# A helical minibinder against the superinfection exclusion protein

The only histidine of the superinfection exclusion protein sits on a helix, amid acidic side chains and tyrosines. An 87-residue minibinder lays two helices across this site. Every structure and binding outcome here comes from computation, and none from measurement.

Target sequence: MKITWTGQPTNKVVTYKIEADSYKEILEQMIDRDLADGYWNPDSQTFHELAYYSPIISELEDEYNNLDDSDDEDAFEKFDEKLGNVEWNEILNSLSDNEMEQVIRGCNSQAYYQEFEVSE

Starting binder: SEAELKRLEAELEALFEQKHDVQQQYDAVYAVYNELIRQAEEAGDKKLFYKTKKKRFQKLIALAKEKMAIVEKITAKEQEIKEVKAQ

Here is the predicted structure of the unmutated complex.
């Protein structure tokens, strides 16, 4: 299977193109090219988009949203450590191709027009 | 029918506009808070750093969820259009 992603901003002055064997590889190349932020970063669009489909990431998102350091001054640092132990490959592999496509469509602010072509 | 296709394509364009509007709001919040977080980190103020990160997280989570709901509608609309064209 070959997947081609094409993305353009609203003014179409540039065309981004990524070709890979899986949606996961498309996302990784977007991250490598700074077209998307890394999913491991809770401050990223990609993290929140994974939370939309992954119950595991959604639970972490909710935990952080309710986090409070009034009783434990190290609460936020402990949460950051917990995020560092997430098995991200397992998370990504748990999403369907359709779910991964939606994550890719949402994670890049520079790609207003997007198109996927799937062959073979 | 051509009338149905024209309606669906107009609806799709409206969804793209909605996604773009939400993305602009997301980017604006992100930019403001990233600078505040950088300032807190540079000042060594650990409490302010994490408090500001949490505020950004709270504001962005709602926008990100709104965006993903729109992305799903876009994909569904594109599929409807494809099915009509195949008739």
């Amino acid at each position: 299977m070959k997947i081609t992603w094409t993305g353009q901003p609203t003014n179409k002055v540039v065309t981004y193109k990524i070709e890979a064997d899986s949606y996961k590889e498309i996302l990784e190349q977007m991250i490598d090219r700074d077209l998307a932020d890394g999913y491991w970063n809770p401050d990223s669009q990609t993290f929140h988009e994974l939370a939309y489909y992954s119950p595991i990431i959604s639970e972490l998102e909710d935990e952080y949203n309710n986090l409070d350091d009034s009783d434990d001054e190290d609460a936020f640092e402990k949460f950051d450590e917990k995020l560092g132990n997430v098995e991200w490959n397992e998370i990504l592999n748990s999403l369907s191709d359709n779910e991964m496509e939606q994550v890719i469509r949402g994670c890049n602010s520079q790609a207003y027009y997007q198109e996927f072509e799937v062959s073979e | 029918s051509e009338a149905e296709l024209k309606r669906l394509e107009a609806e799709l364009e409206a969804l793209f506009e909605q996604k773009h509007d939400v993305q602009q709001q997301y980017d604006a919040v992100y930019a403001v808070y990233n600078e505040l977080i950088r300032q807190a980190e540079e000042a060594g103020d650990k409490k302010l750093f994490y408090k500001t990160k949490k505020k950004r997280f709270q504001k962005l989570i709602a926008l990100a969820k709104e965006k993903m709901a729109i992305v799903e509608k876009i994909t569904a609309k594109e599929q409807e259009i494809k099915e009509v064209k195949a008739q």

Each variant is built from, and compared with, the best design so far, called the parent sequence. All changes are in the binder.

## 1. Lys67Leu

Is the Lys67Leu variant predicted to be a weaker or stronger partner for the target? Stronger, it appears, and the change is carried forward.

Lys67, on the binder's second helix, forms a salt bridge with target Glu49 and hydrogen bonds to Gln45 and the Gly106 backbone. Leucine gives these up and only grazes Gln45 and Glu49, while binder Gln58 gains a hydrogen bond to target Asn65. Perhaps lysine's bonds do not repay the cost of stripping water from its charge.

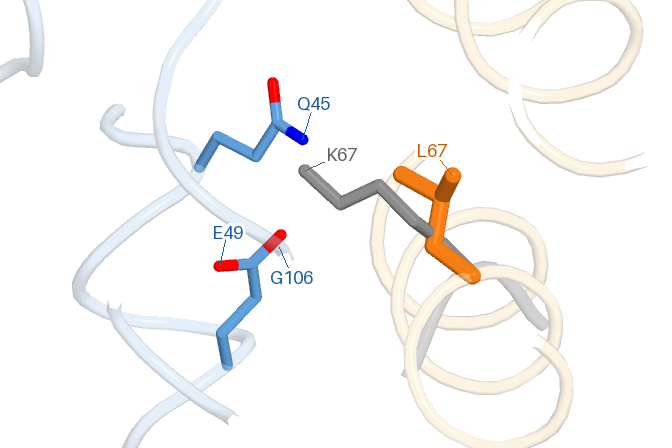
Lys67Leu beside target Gln45, Glu49 and Gly106, with the old side chain gray, the new one orange and target residues blue. Only one of the repeated predictions is pictured each time, with dashes for its possible hydrogen bonds; a bond that most other predictions lack is treated as absent in the text.

## 2. Ile61Met and Ala69Pro

Would one anticipate the variant with Ile61Met and Ala69Pro to bind less well than the parent sequence? No; better binding is predicted, and both changes are kept.

On the second helix, flexible Met61 retains isoleucine's contact with target Glu61 and also reaches His48. Pro69 rests against target Tyr52, which alanine hardly meets, although binder Glu72 loses its hold on that ring. Added packing may outweigh proline's usual cost to a helix, but neither change can be credited alone.

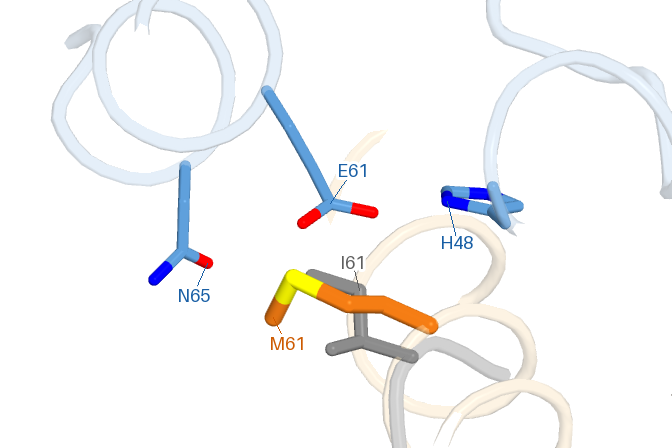
Ile61Met with target His48, Glu61 and Asn65.

## 3. Leu60Phe and Ile74Pro

Do Leu60Phe and Ile74Pro weaken the modelled interaction? Yes, severely, and the parent sequence stands.

Leu60 only brushes target Asp43 and His48, as Ile74 does Arg105. The variant cannot be placed reliably, so its contacts are unknown. Another proline in the second helix, close to Pro69, plausibly distorts the binding face, though this pair alone cannot assign the blame.

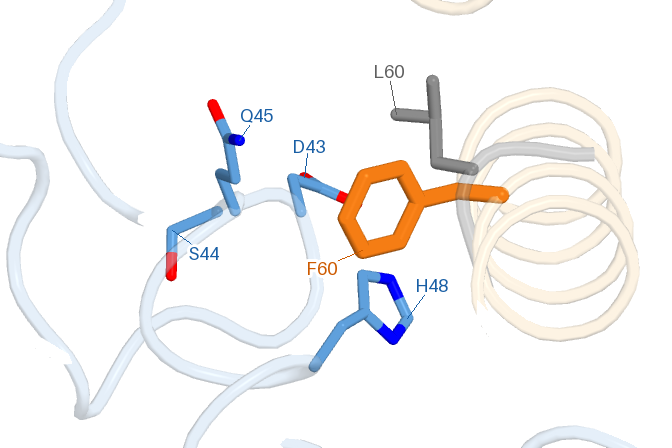
Leu60Phe laid onto the parent's pose, near target Asp43, Ser44, Gln45 and His48.

## 4. Ala64Leu

Does Ala64Leu push the predicted affinity up or down? Down, so alanine stays.

Ala64 lies against target His48 in the middle of the interface. Leucine keeps that contact and adds Glu49, but binder Leu67 loses the packing on target Gly106 that it has in the parent sequence. The likely lesson is that space is tight here, and a larger side chain disturbs its neighbors.

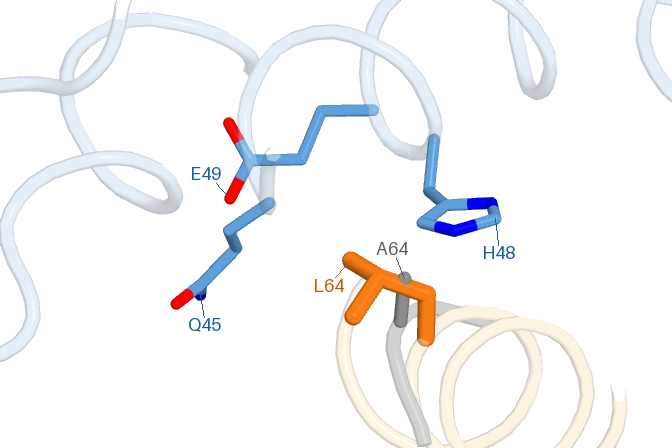
Ala64Leu with target Gln45, His48 and Glu49.

## 5. Asp27Asn and Phe57Leu

Do Asp27Asn and Phe57Leu make a weaker or stronger predicted partner? Apparently neither, and they are not kept.

Position 27, on the first helix, skims target Ser109 either way. Phe57 nestles among target Pro42, Phe47, His48, Glu61, Tyr64 and Asn65, whereas leucine reaches only Tyr64 and Asn65. Binder Met61 takes over packing on Asn65 from Lys54, and binder Lys46 loses its salt bridge to target Glu77. The contacts do not explain why these losses cost so little.

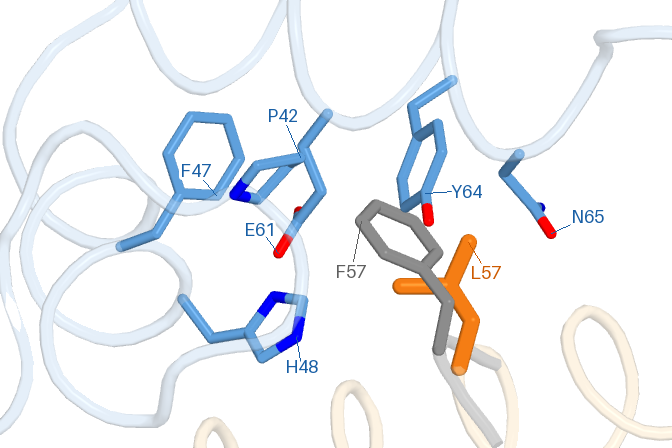
Phe57Leu among target Pro42, Phe47, His48, Glu61, Tyr64 and Asn65.

## 6. Arg56Lys

Would one expect the Arg56Lys variant to bind less well than the parent sequence? No, comparable binding is expected, and arginine remains.

Arg56, on the second helix, lies against target Asp43 and forms a salt bridge with it. Lysine preserves the charge and the packing but loses the bridge, which suggests that this particular pairing adds little.

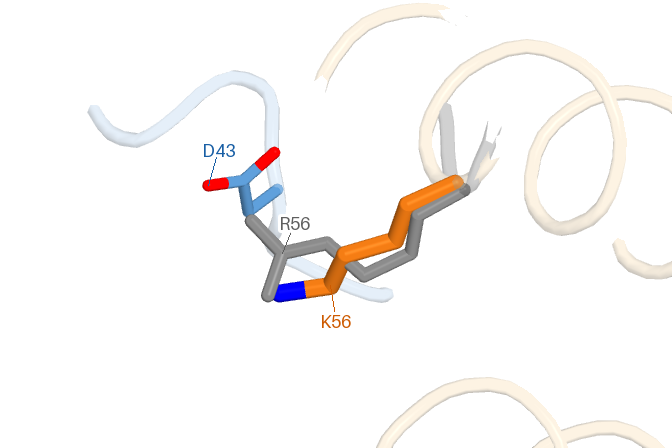
Arg56Lys beside target Asp43.

## 7. Phe57Val and Leu60Tyr

Do Phe57Val and Leu60Tyr weaken the computed interaction? No, it is essentially unaffected, and the parent sequence stays.

Val57 touches only target Pro42, His48 and Tyr64, while Tyr60, a helical turn away, spreads over target Asp43, Ser44 and His48. Among other shifts, binder Phe16 gains a backbone hydrogen bond with target Tyr112, and binder Tyr26 loses its bond to target Gln45. The new ring may compensate for the lost one, or both positions may simply be tolerant.

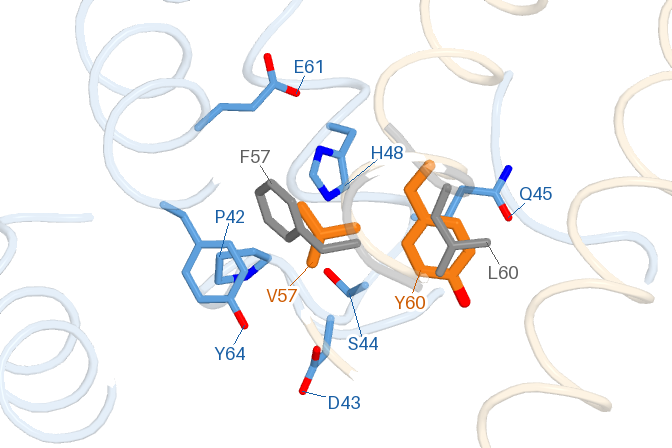
Phe57Val and Leu60Tyr with target Pro42, Asp43, Ser44, His48 and Tyr64.

## 8. Lys54Asp and Leu60Trp

Which way do Lys54Asp and Leu60Trp move the predicted affinity? Far down, and both are dropped.

Lys54 donates hydrogen bonds to the backbone of target Asn65 and Leu67 and leans on Phe76. No dependable arrangement emerges for the variant. Aspartate cannot donate those bonds and brings negative charge toward an acidic target loop, while tryptophan may be too bulky beside target Asp43 and His48. Either could be responsible.

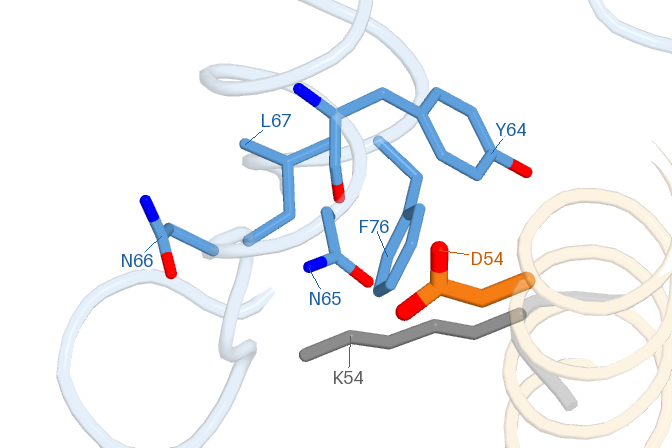
Lys54Asp laid onto the parent's pose, near target Tyr64, Asn65, Asn66, Leu67 and Phe76.

## 9. Leu60Val

Is the Leu60Val variant a weaker or stronger partner in the prediction? Neither, it seems, so leucine stays.

Valine settles against target His48, which leucine only skims. Binder Tyr30 gains a hydrogen bond to the target's Asp43 backbone, while binder Tyr26 loses its bond to target Gln45 and binder Phe57 leaves target Phe47. These small exchanges may cancel.

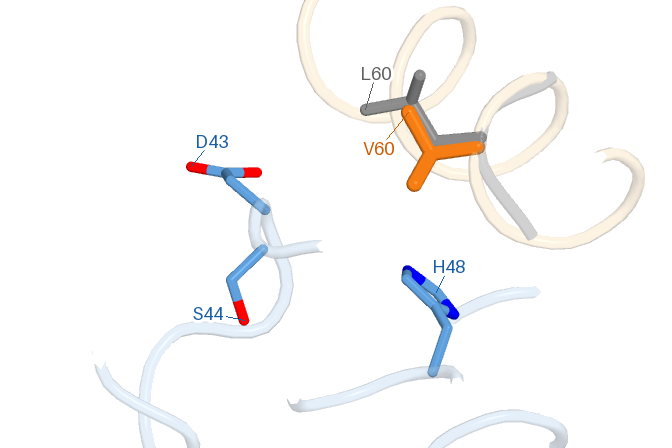
Leu60Val with target Asp43, Ser44 and His48.

## 10. Lys65Met and Glu78Tyr

Would one anticipate poorer binding with Lys65Met and Glu78Tyr? Yes, much weaker binding is predicted, and neither is kept.

Both changes remove salt bridges from the second helix: Lys65 pairs with target Glu61, and Glu78 with target Arg105. The variant's placement is too uncertain to show what replaces them. These charge pairs may hold the helix in register, but their separate contributions are unknown.

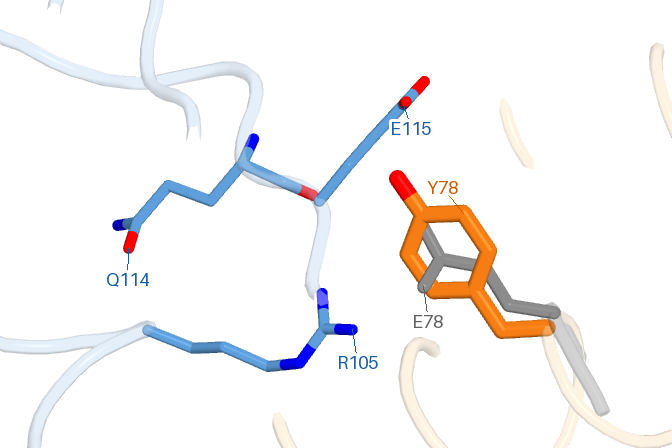
Glu78Tyr laid onto the parent's pose, near target Arg105, Gln114 and Glu115.

## 11. Leu60Ala

Does Leu60Ala weaken the modelled interaction? No, it is about the same, and the parent sequence is retained.

Alanine gives up leucine's faint contact with target Asp43 and still brushes His48, while binder Tyr30 gains a hydrogen bond to the Asp43 backbone. Since trimming the side chain costs nothing evident, Leu60 probably bears little of the load.

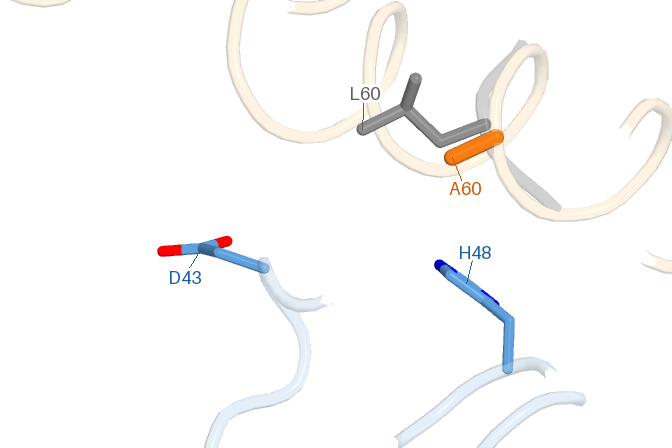
Leu60Ala with target Asp43 and His48.

## 12. Ala64Gly and Glu72Tyr

Do Ala64Gly and Glu72Tyr push the computed affinity up or down? Sharply down, so both are discarded.

In the parent sequence, Ala64 meets target His48, and Glu72 hydrogen bonds to target Tyr53 while resting on Gln102. The variant has no trustworthy bound structure. Glycine removes a packing methyl group and tends to loosen helices, and tyrosine replaces a carboxylate with a bulky ring. The damage could come from either or both.

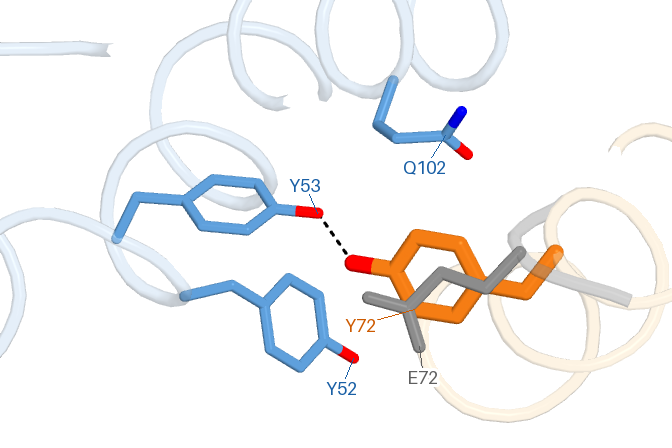
Glu72Tyr with target Tyr52, Tyr53 and Gln102.

## 13. Met68Ala

Is the Met68Ala variant predicted to be a weaker or stronger partner? Weaker, it appears, and methionine stays.

Met68 extends from the second helix among target Glu49, Tyr52, Tyr53 and Gln102. Alanine reaches only Tyr52, and binder Phe57 also slips from target Phe47. Methionine's long, pliable side chain suits aromatic surroundings, and shortening it probably leaves a hollow.

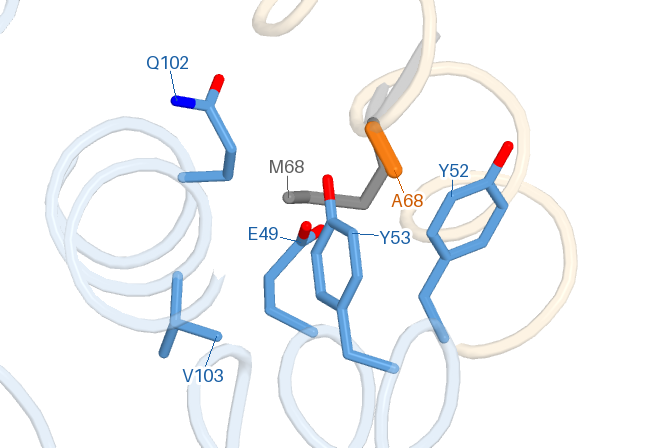
Met68Ala among target Glu49, Tyr52, Tyr53, Gln102 and Val103.

## 14. Ala64Gln

Would one expect the Ala64Gln variant to bind less well than the parent sequence? Yes, weaker binding is expected, and the change is dropped.

Glutamine keeps alanine's contact with target His48 and adds hydrogen bonds to Gln45, Glu49 and the Gly106 backbone. Binder Tyr26 and Tyr50 gain contacts too. However, binder Lys46 and Lys53 lose salt bridges to target Glu77 and Asp43, and binder Lys54 loses its bond to the target's Asn65 backbone. As with leucine, extra bulk here seems to unsettle the helix.

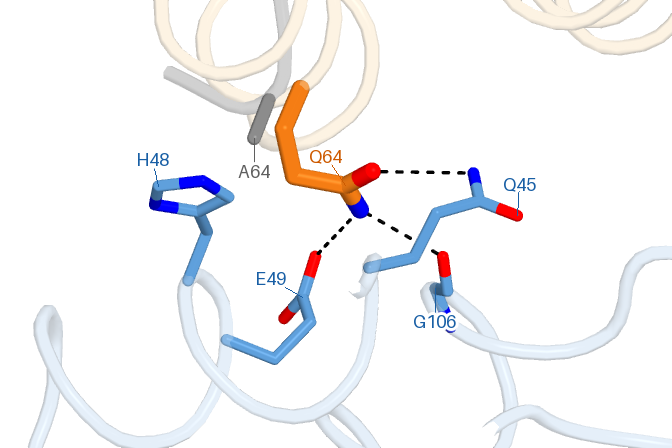
Ala64Gln with target Gln45, His48, Glu49 and Gly106.

## 15. Leu60Ala and Leu67Ile

Do Leu60Ala and Leu67Ile loosen the predicted interaction? No, it is essentially unchanged, and neither is adopted.

Ala60 again just grazes target His48. Leu67 rests on target Gly106, whereas isoleucine only brushes Gln45, Glu49 and Gly106. Binder Glu13 gains a hydrogen bond to target Tyr112 as binder Thr75 loses its bond to target Arg105. Either aliphatic shape seems to serve at position 67.

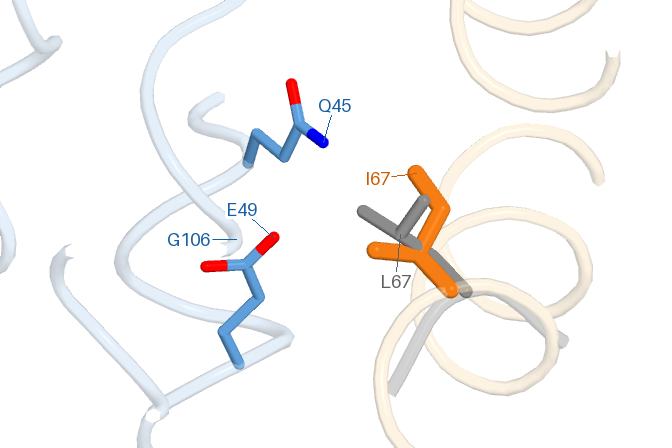
Leu67Ile with target Gln45, Glu49 and Gly106.

## 16. Phe16Val

Does Phe16Val send the predicted affinity up or down? In neither direction, it seems, so phenylalanine remains.

Phe16, on the first helix, lies across Tyr112 and Tyr113 of a target strand. Valine retains only Tyr112. A smaller hydrophobic group apparently suffices at this edge of the site.

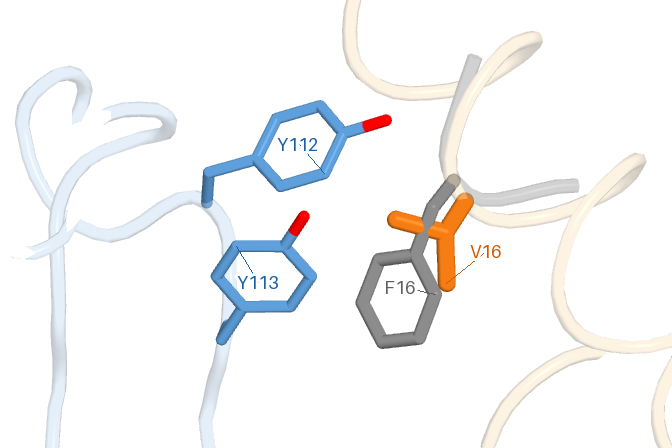
Phe16Val beside target Tyr112 and Tyr113.

## 17. Glu13Arg and Asp27Asn

Do Glu13Arg and Asp27Asn give a weaker or stronger modelled partner? Apparently neither, and the parent sequence stands.

Glu13 scarcely reaches target Tyr113, and arginine finds no lasting contact. Asn27, like aspartate, skims target Ser109. Binder His20 leaves target Tyr112, and binder Lys46 loses its bridge to target Glu77. Both changed positions are probably too peripheral for their charge to matter much.

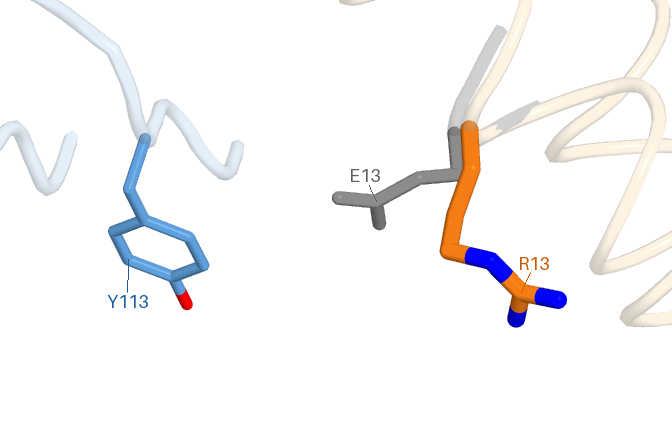
Glu13Arg near target Tyr113.

## 18. Leu60Phe

Would one anticipate poorer binding from Leu60Phe alone? No, comparable binding is predicted, and leucine is retained.

Phenylalanine covers target Asp43, Ser44 and His48 more fully than leucine does. The binder's first helix gains contacts with target Tyr112, while its Tyr26 loses the hydrogen bond to the target's Gln45 backbone. Because the ring is tolerated, the large loss in variant 3 points to Ile74Pro, alone or in combination with it.

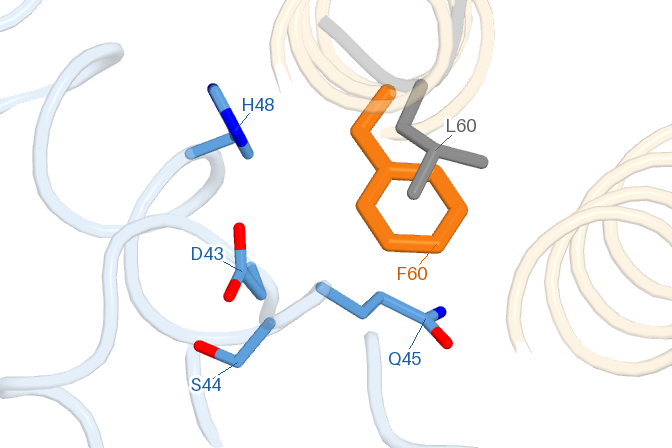
Leu60Phe with target Asp43, Ser44, Gln45 and His48.

## What this target wants

The best design is variant 2, which carries Lys67Leu, Ile61Met and Ala69Pro. It is predicted to bind far better than the starting binder, with a confidently modelled interface.

Final binder: SEAELKRLEAELEALFEQKHDVQQQYDAVYAVYNELIRQAEEAGDKKLFYKTKKKRFQKLMALAKELMPIVEKITAKEQEIKEVKAQ

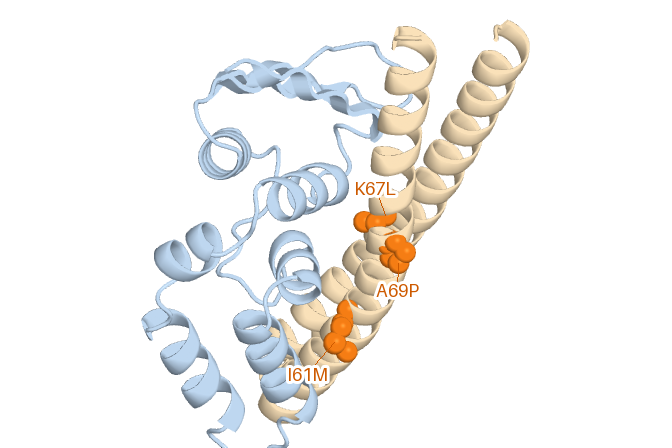
The final complex, with the target pale blue, the binder pale orange, and binder Met61, Leu67 and Pro69 as orange spheres.

The predictions favor a close, largely nonpolar fit between the binder's second helix and the target surface around His48, Glu49, Tyr52 and Tyr53. On the binder, that means small alanine at 64, leucine or isoleucine in place of lysine at 67, and long methionine at 68. Met61 and Pro69 are favored as a pair.

Around this core, the predictions favor keeping binder Lys54 and Lys65 toward the target's backbone and Glu61, and binder Glu72 and Glu78 toward target Tyr53 and Arg105, although that evidence comes only from paired changes. Binder positions 13, 16, 27, 56 and even the well-packed 57 tolerate the replacements tried, and 60 accepts alanine, valine, phenylalanine or, alongside Val57, tyrosine.

The predictions argue against enlarging binder position 64, even to gain hydrogen bonds, and against trimming 68 or putting proline at 74. They also strongly disfavor Lys54Asp with Leu60Trp, Lys65Met with Glu78Tyr, and Ala64Gly with Glu72Tyr.